Designing a minibinder for a Bacillaceae phage integrase SAM-like domain-containing protein

Target sequence: MRKGTRKHGRVTAARKITESFTMTEMFERFMWFKNSEGLAPRTNEEYQLHFQWLLDFLAQDLSKEQMTLDVFLEWIDFMLNDKGLQPTTVNIRVRTIRAFLRWCYLEKLIDEPVHERFKPMKRSIY

Starting binder: DFERFFAAAMNPEITQEELRRLVEELARFPLSDIEELLEALEAKYKALQAEGKGGDPEAAEEGARFKRIFYVLKRQYKTLKAERARQ

The two are predicted to dock like this:
Amino acid sequence: MRKGTRKHGRVTAARKITESFTMTEMFERFMWFKNSEGLAPRTNEEYQLHFQWLLDFLAQDLSKEQMTLDVFLEWIDFMLNDKGLQPTTVNIRVRTIRAFLRWCYLEKLIDEPVHERFKPMKRSIY
Amino acid sequence: DFERFFAAAMNPEITQEELRRLVEELARFPLSDIEELLEALEAKYKALQAEGKGGDPEAAEEGARFKRIFYVLKRQYKTLKAERARQ
Repeated sequence: MRKGTRKHGRVTAARKITESFTMTEMFERFMWFKNSEGLAPRTNEEYQLHFQWLLDFLAQDLSKEQMTLDVFLEWIDFMLNDKGLQPTTVNIRVRTIRAFLRWCYLEKLIDEPVHERFKPMKRSIY
Repeated sequence: DFERFFAAAMNPEITQEELRRLVEELARFPLSDIEELLEALEAKYKALQAEGKGGDPEAAEEGARFKRIFYVLKRQYKTLKAERARQ
């Protein structure tokens, strides 16, 4: 009676739903977006460098499922405790990556607002 | 079985391509073997950190390399564990 022999929903729609970008592909799109807003060339260079240092720590690109809070907390721990970087240096890099992750979430490239779940370190009161 | 992963952690010149291959290779192992490997790497980097605190800067640098490899492989372990649990 009902046509179980004909299916709505061709392969094309299903393929688009299952494709996702890697973190590096997301960052390339983020930089294109920032440059379209008139990002200063020096700031562009700084963002690229901060992202490269994150990739150096990770030793691999990430899928969206791998872009979890734990990964970024481990990155912060490594910069502070193994590389001995100053908190102010770490915070600069953290702010870049949080801006990137926020953009990823707003563009629906990742499913969770990971950027809200970690923050730059507070300064101690003198 | 674990020699290649330890050699990678000891190699200060390891490339991104070499690390990627190790991550892919990890998928060939049962989760219990990967857990054993992670325990061994963790024990090693903590021992090196203790030696580094004792004034051995080479131990501190080696500990950082082991810790980085530990995080790289731990990340893949979590992915594999989640994937296999859904199957």

All structures here are modeled, and every verdict on binding is a computed prediction, not a measurement.

1. What does Q16F/K78N, in binder helices 2 and 4, do to the starting design? Prediction: Affinity falls. Originally, Gln16 rests against target Ala59 and Lys78 forms a salt bridge with target Asp70. The mutant cannot be placed reliably, so its contacts are unknown, but neutral asparagine cannot supply that charge pair. The starting design remains the running best.

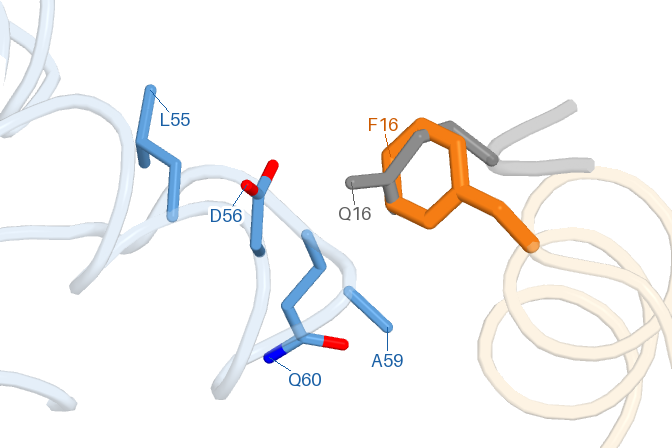
Q16F beside target Asp56, Ala59 and Gln60, with the old side chain gray, the new one orange and target residues blue. Only one of the repeated predictions is pictured each time, with dashes for its possible hydrogen bonds; the text follows the consensus of the predictions, so the two can differ.

2. How does Y71L/K74L, both in helix 4, fare? Prediction: It underperforms badly in silico and is dropped. Binder Tyr71 lies against target Phe57 and Glu74 and hydrogen-bonds to Asp77, while binder Lys74 pairs with target Glu74. No dependable pose emerges. Leucine offers neither hydroxyl nor charge, which probably suits this acidic patch poorly.

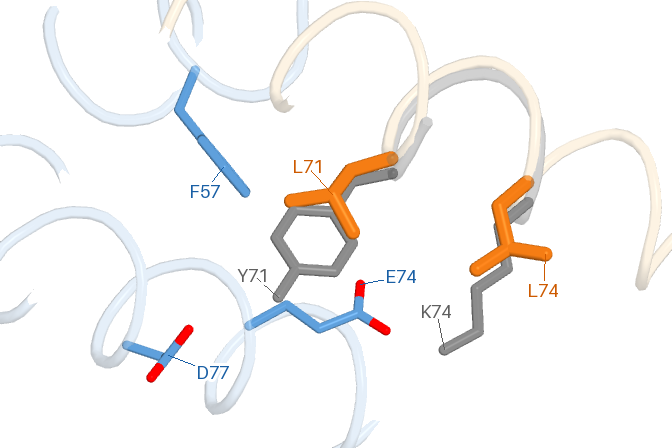
Y71L/K74L with target Phe57, Glu74 and Asp77.

3. What follows from L19D/Y71H, in helices 2 and 4? Prediction: Affinity drops sharply, and the running best stands. Aspartate puts a charge where binder Leu19 met the methyl group of target Ala59. Histidine is aromatic but shorter than tyrosine and may not reach target Asp77. With the binding mode uncertain, either could be responsible.

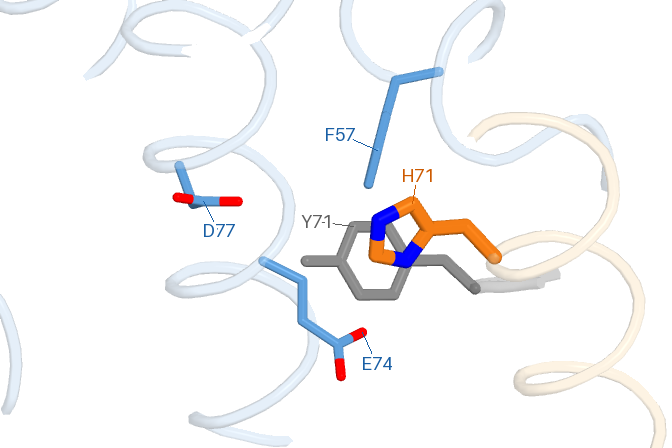
Y71H overlaid on the earlier pose, near target Phe57, Glu74 and Asp77.

4. Does Q16Y/K78F help or hurt? Prediction: It is expected to hurt and is not kept. Rings replace the glutamine beside target Ala59 and the lysine paired with target Asp70. The model finds no convincing arrangement. As in mutant 1, added bulk at binder position 16 accompanies lost charge at 78, so their effects cannot be separated.

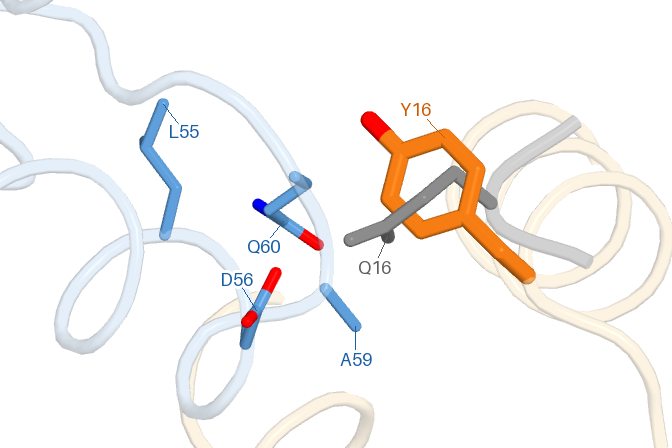
Q16Y superimposed on the earlier pose, near target Asp56, Ala59 and Gln60.

5. Where does Q16W/Q49N, in helices 2 and 3, rank? Prediction: It ranks below the running best. Tryptophan brings a still larger ring to the spot facing target Ala59, and asparagine may be too short for the hydrogen bond from binder Gln49 to target Asp82. The mutant's placement is too doubtful to confirm either explanation.

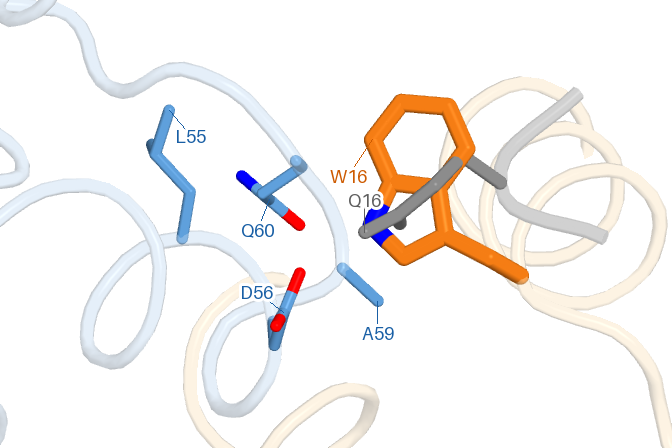
Q16W with target Leu55, Asp56, Ala59 and Gln60.

6. What is the effect of Q16A/R75K, in helices 2 and 4? Prediction: The pair is very damaging and is discarded. Binder Arg75 hydrogen-bonds to the backbone of target Leu58 and lies against Leu58, Leu62 and Val71. Lysine retains the charge but may fit these hydrophobic neighbors less well, while alanine offers target Ala59 less surface. No trustworthy pose results.

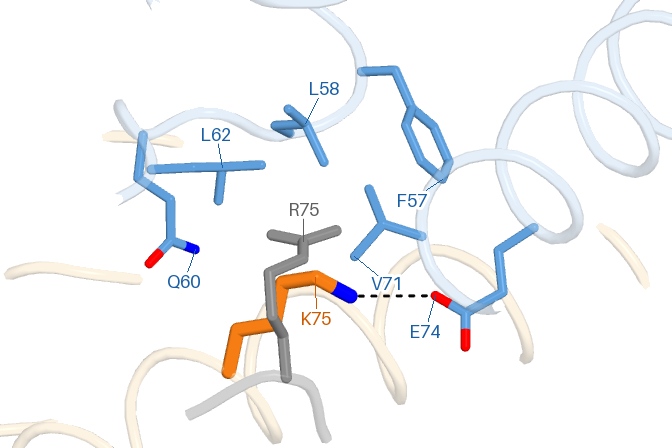
R75K among target Leu58, Gln60, Leu62 and Val71.

7. How does R68L/R75F, both in helix 4, compare with the running best? Prediction: It ranks far lower, so nothing changes. Binder Arg68 hydrogen-bonds to the backbone of target Asp56 and leans on Phe78. Neither replacement side chain can donate a hydrogen bond, and a rigid ring may be the wrong shape beside target Leu62 and Val71. The modeled complex is unreliable.

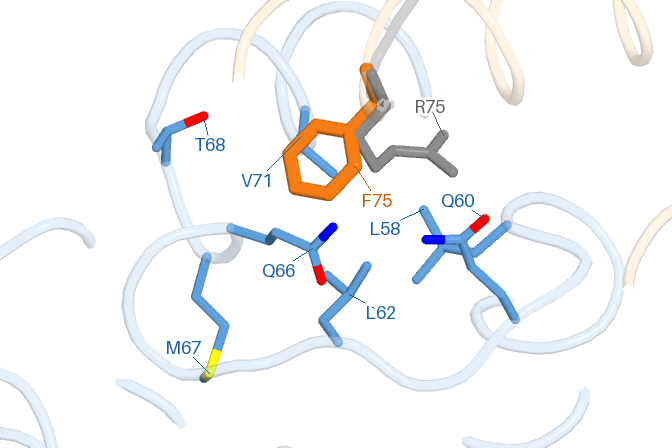
R75F laid onto the earlier pose, near target Leu58, Leu62, Gln66 and Val71.

8. What happens with L19V/Q76R, in helices 2 and 4? Prediction: Affinity declines, and the mutant is set aside. Valine is shorter than binder Leu19 and may fall short of target Ala59. Binder Gln76 only grazes target Gln66, so arginine adds bulk and charge at the rim. Without a settled pose, the cause stays open.

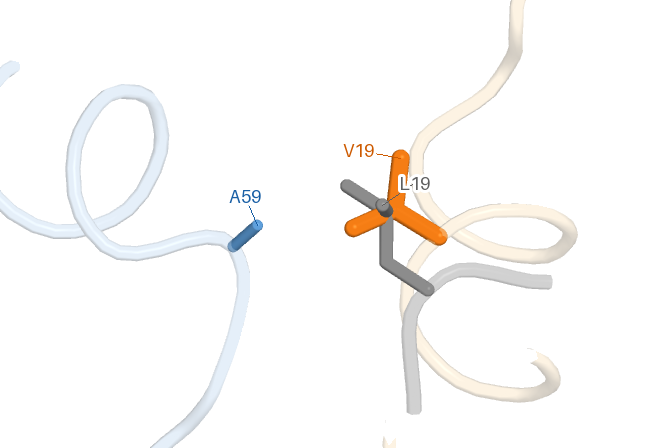
L19V facing target Ala59.

9. What does L19N/K74G, in helices 2 and 4, do? Prediction: It underperforms in silico, leaving the starting design in place. Asparagine makes the binder's contact point for target Ala59 polar. Glycine removes the side chain that paired with target Glu74 and tends to loosen helices. Both are plausible costs, though the mutant's position on the target is unresolved.

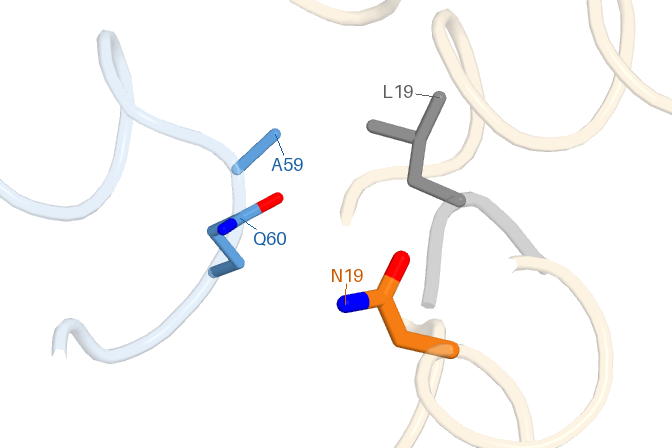
L19N overlaid on the earlier pose, near target Ala59 and Gln60.

10. How does F29Y/R75I, in a loop and helix 4, fare? Prediction: Affinity rises sharply, and this becomes the running best. Binder Ile75 gives up arginine's backbone hydrogen bond and nestles against target Gln60, Leu62, Gln66 and Val71. Elsewhere, binder Gln16 gains a hydrogen bond to the target's Asp56 backbone, Arg68 meets target Phe57, and Val72 meets target Leu58. A compact, branched hydrophobic side chain seems to fit where lysine and phenylalanine may not. Binder residue 29 has no lasting target contact before or after, making Ile75 the likelier cause, though it is not tested alone.

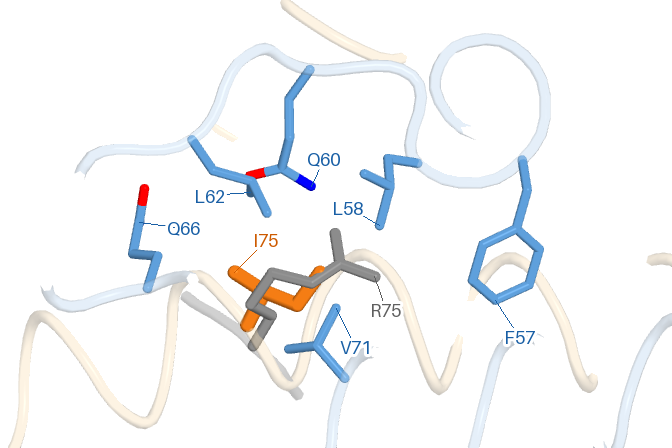
R75I among target Leu58, Gln60, Leu62, Gln66 and Val71.

11. What does L19F/A64V, in helices 2 and 4, do to the new running best? Prediction: It is expected to hurt greatly and is dropped. Binder Phe19 still meets target Ala59, and Val64 adds target Phe78 to alanine's contact with Asp82. Binder Gln76 gains a hydrogen bond to target Gln60, while Ile75 loses touch with that residue. These contacts do not readily explain the loss, though extra bulk may shift the fit.

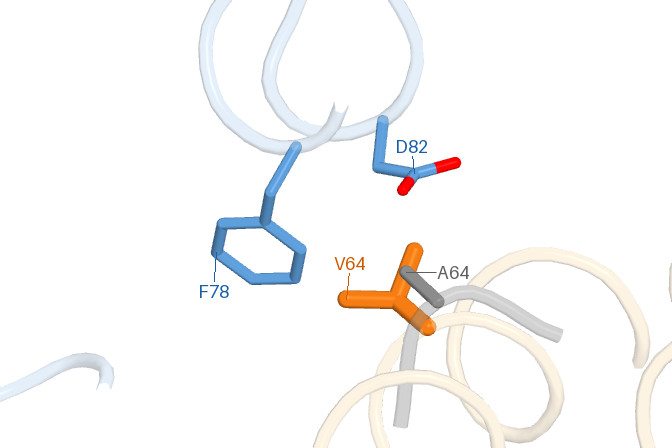
A64V beside target Phe78 and Asp82.

12. Where does A64S/L80I, both in helix 4, rank? Prediction: It ranks higher and becomes the running best. Binder Ser64 keeps alanine's contact with target Asp82 and adds a hydrogen bond to it. A small hydroxyl-bearing side chain suits a carboxylate, which plausibly explains the gain. Binder residue 80 makes no sustained target contact either way, although an indirect contribution is possible.

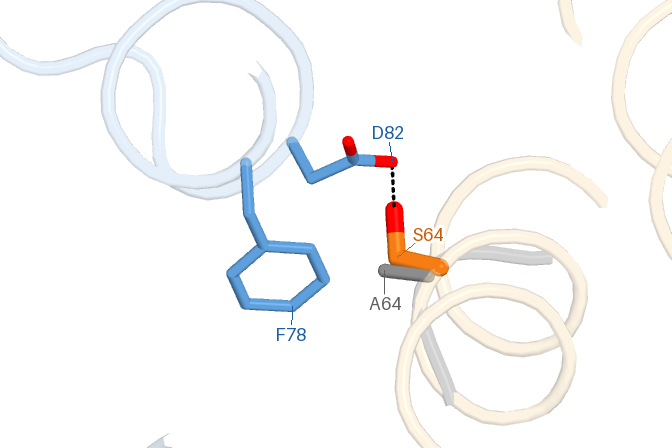
A64S beside target Phe78 and Asp82.

13. Does K67L/R68M, both in helix 4, help or hurt? Prediction: Affinity falls steeply, and mutant 12 stays the running best. Binder Lys67 forms salt bridges with target Asp77 and Asp82. Binder Arg68 now hydrogen-bonds to the backbone of target Asp56 and Phe57 and lies against Phe57 and Phe78. Hydrophobic replacements cannot reproduce those polar links, probably why no credible pose appears.

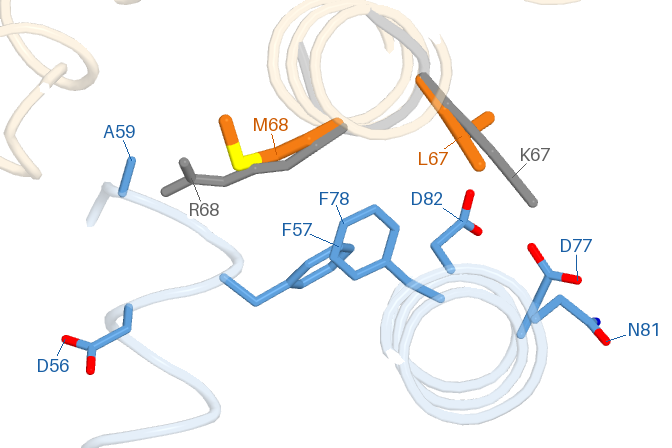
K67L/R68M superimposed on the earlier pose, near target Asp56, Phe57, Asp77, Phe78 and Asp82.

14. What follows from S64P/R68Q, both in helix 4? Prediction: The pair is highly damaging and is not kept. Binder Pro64 touches target Asp82 without serine's hydrogen bond. Gln68 preserves arginine's backbone hydrogen bonds and its contact with target Phe57, but loses Phe78. Binder Gln16 also stops resting on target Asp56, Tyr71 loses its bond to target Asp77, and Lys74 its salt bridge to target Glu74. Proline may distort the helix, though the shorter, neutral glutamine could matter too.

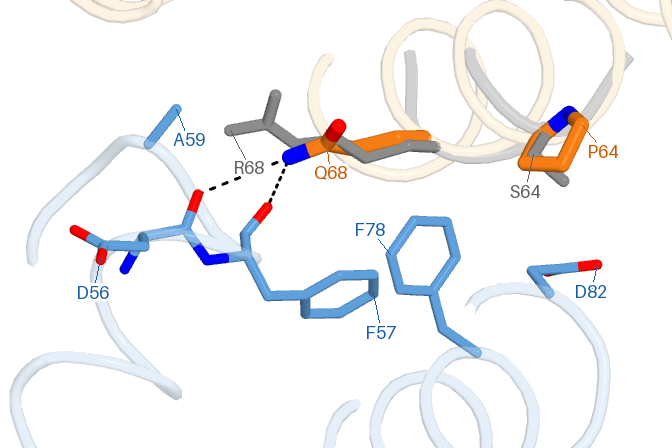
S64P/R68Q with target Asp56, Phe57, Phe78 and Asp82.

15. What is the effect of Q49Y/I75S, in helices 3 and 4? Prediction: It underperforms heavily in silico and is discarded. Binder Gln49 now only brushes target Asp82, whereas Ile75 sits among target Gln60, Leu62, Gln66 and Val71. Small, polar serine probably leaves that site underfilled, but the pose is uncertain and the tyrosine may share responsibility.

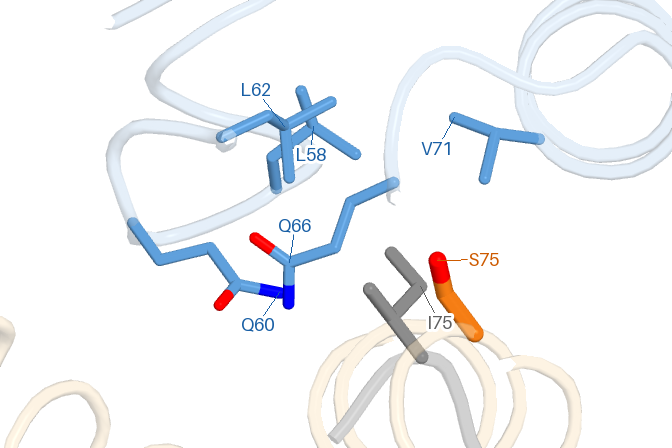
I75S among target Leu58, Gln60, Leu62, Gln66 and Val71.

16. How does R20N/Q76L, in helices 2 and 4, fare? Prediction: It ranks far below the running best and is dropped. Binder Asn20 settles against target Ala59, which arginine only skimmed, while Leu76 loses glutamine's faint contacts with target Gln60 and Gln66. Binder Val72 gains contact with target Ala59, and Thr79 with target Gln66. The contacts leave so large a decline unexplained.

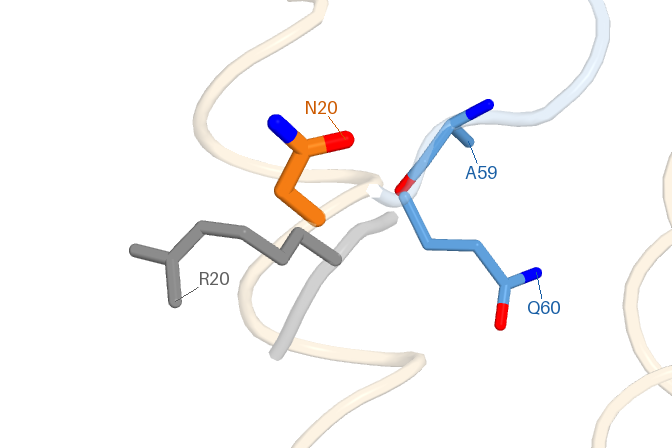
R20N near target Ala59 and Gln60.

17. What happens with E36A/P57K, in helices 3 and 4? Prediction: The pair is advantageous and becomes the running best. Neither binder position holds a target contact before or after. Elsewhere, binder Gln16 shifts its packing from target Asp56 to Ala59, Arg20 settles on Ala59, and Gln76 hydrogen-bonds to target Gln66. The effect is presumably indirect, perhaps through altered helix geometry or a more positive binder facing an acidic surface.

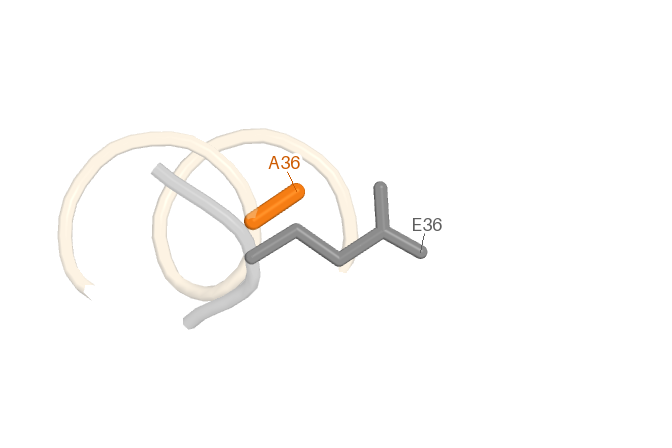
The E36A site, with no target residue near enough to be drawn.

Mutant 17 is the best design overall, with a confidently modeled interface and predicted binding far above the start. It carries F29Y/E36A/P57K/A64S/R75I/L80I.

Final binder: DFERFFAAAMNPEITQEELRRLVEELARYPLSDIEALLEALEAKYKALQAEGKGGDKEAAEEGSRFKRIFYVLKIQYKTIKAERARQ

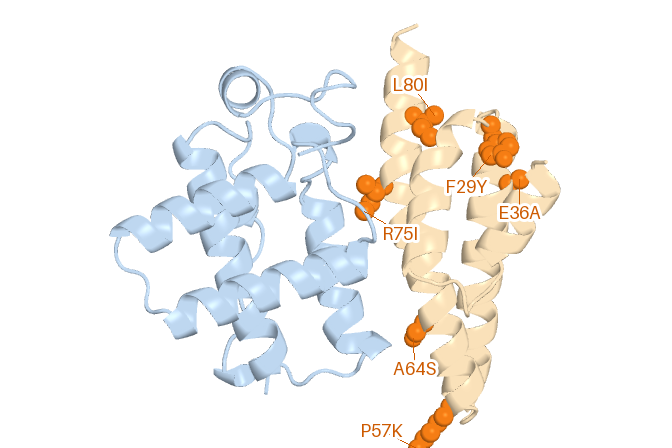
The whole final complex, with the target pale blue, the binder pale orange and side chains that differ from the start as orange spheres.

What does this target want from a binder? The predictions favor an interface carried mainly by binder helix 4, though mutations always come in pairs, so individual preferences are inferences. At position 75 they favor isoleucine against target Leu62 and Val71, with Val72 nearby on target Leu58 and Ala59. At 64 they favor serine, a small hydrogen-bond donor for target Asp82.

The target's acidic residues appear to need positive partners: binder Lys67 for Asp77 and Asp82, Lys74 for Glu74, and Lys78 for Asp70. Binder Arg68 and Tyr71 combine hydrogen bonding with packing on target phenylalanines, and Gln76 and Thr79 offer polar partners to target Gln66. On helix 2, the predictions favor keeping Gln16, Leu19 and Arg20 around target Ala59.

The predictions disfavor neutralizing those lysines or replacing Arg68 or Tyr71. They also argue against rings or alanine at binder position 16, any of the tested substitutes for Leu19, valine or proline at 64, and lysine, phenylalanine or serine at 75.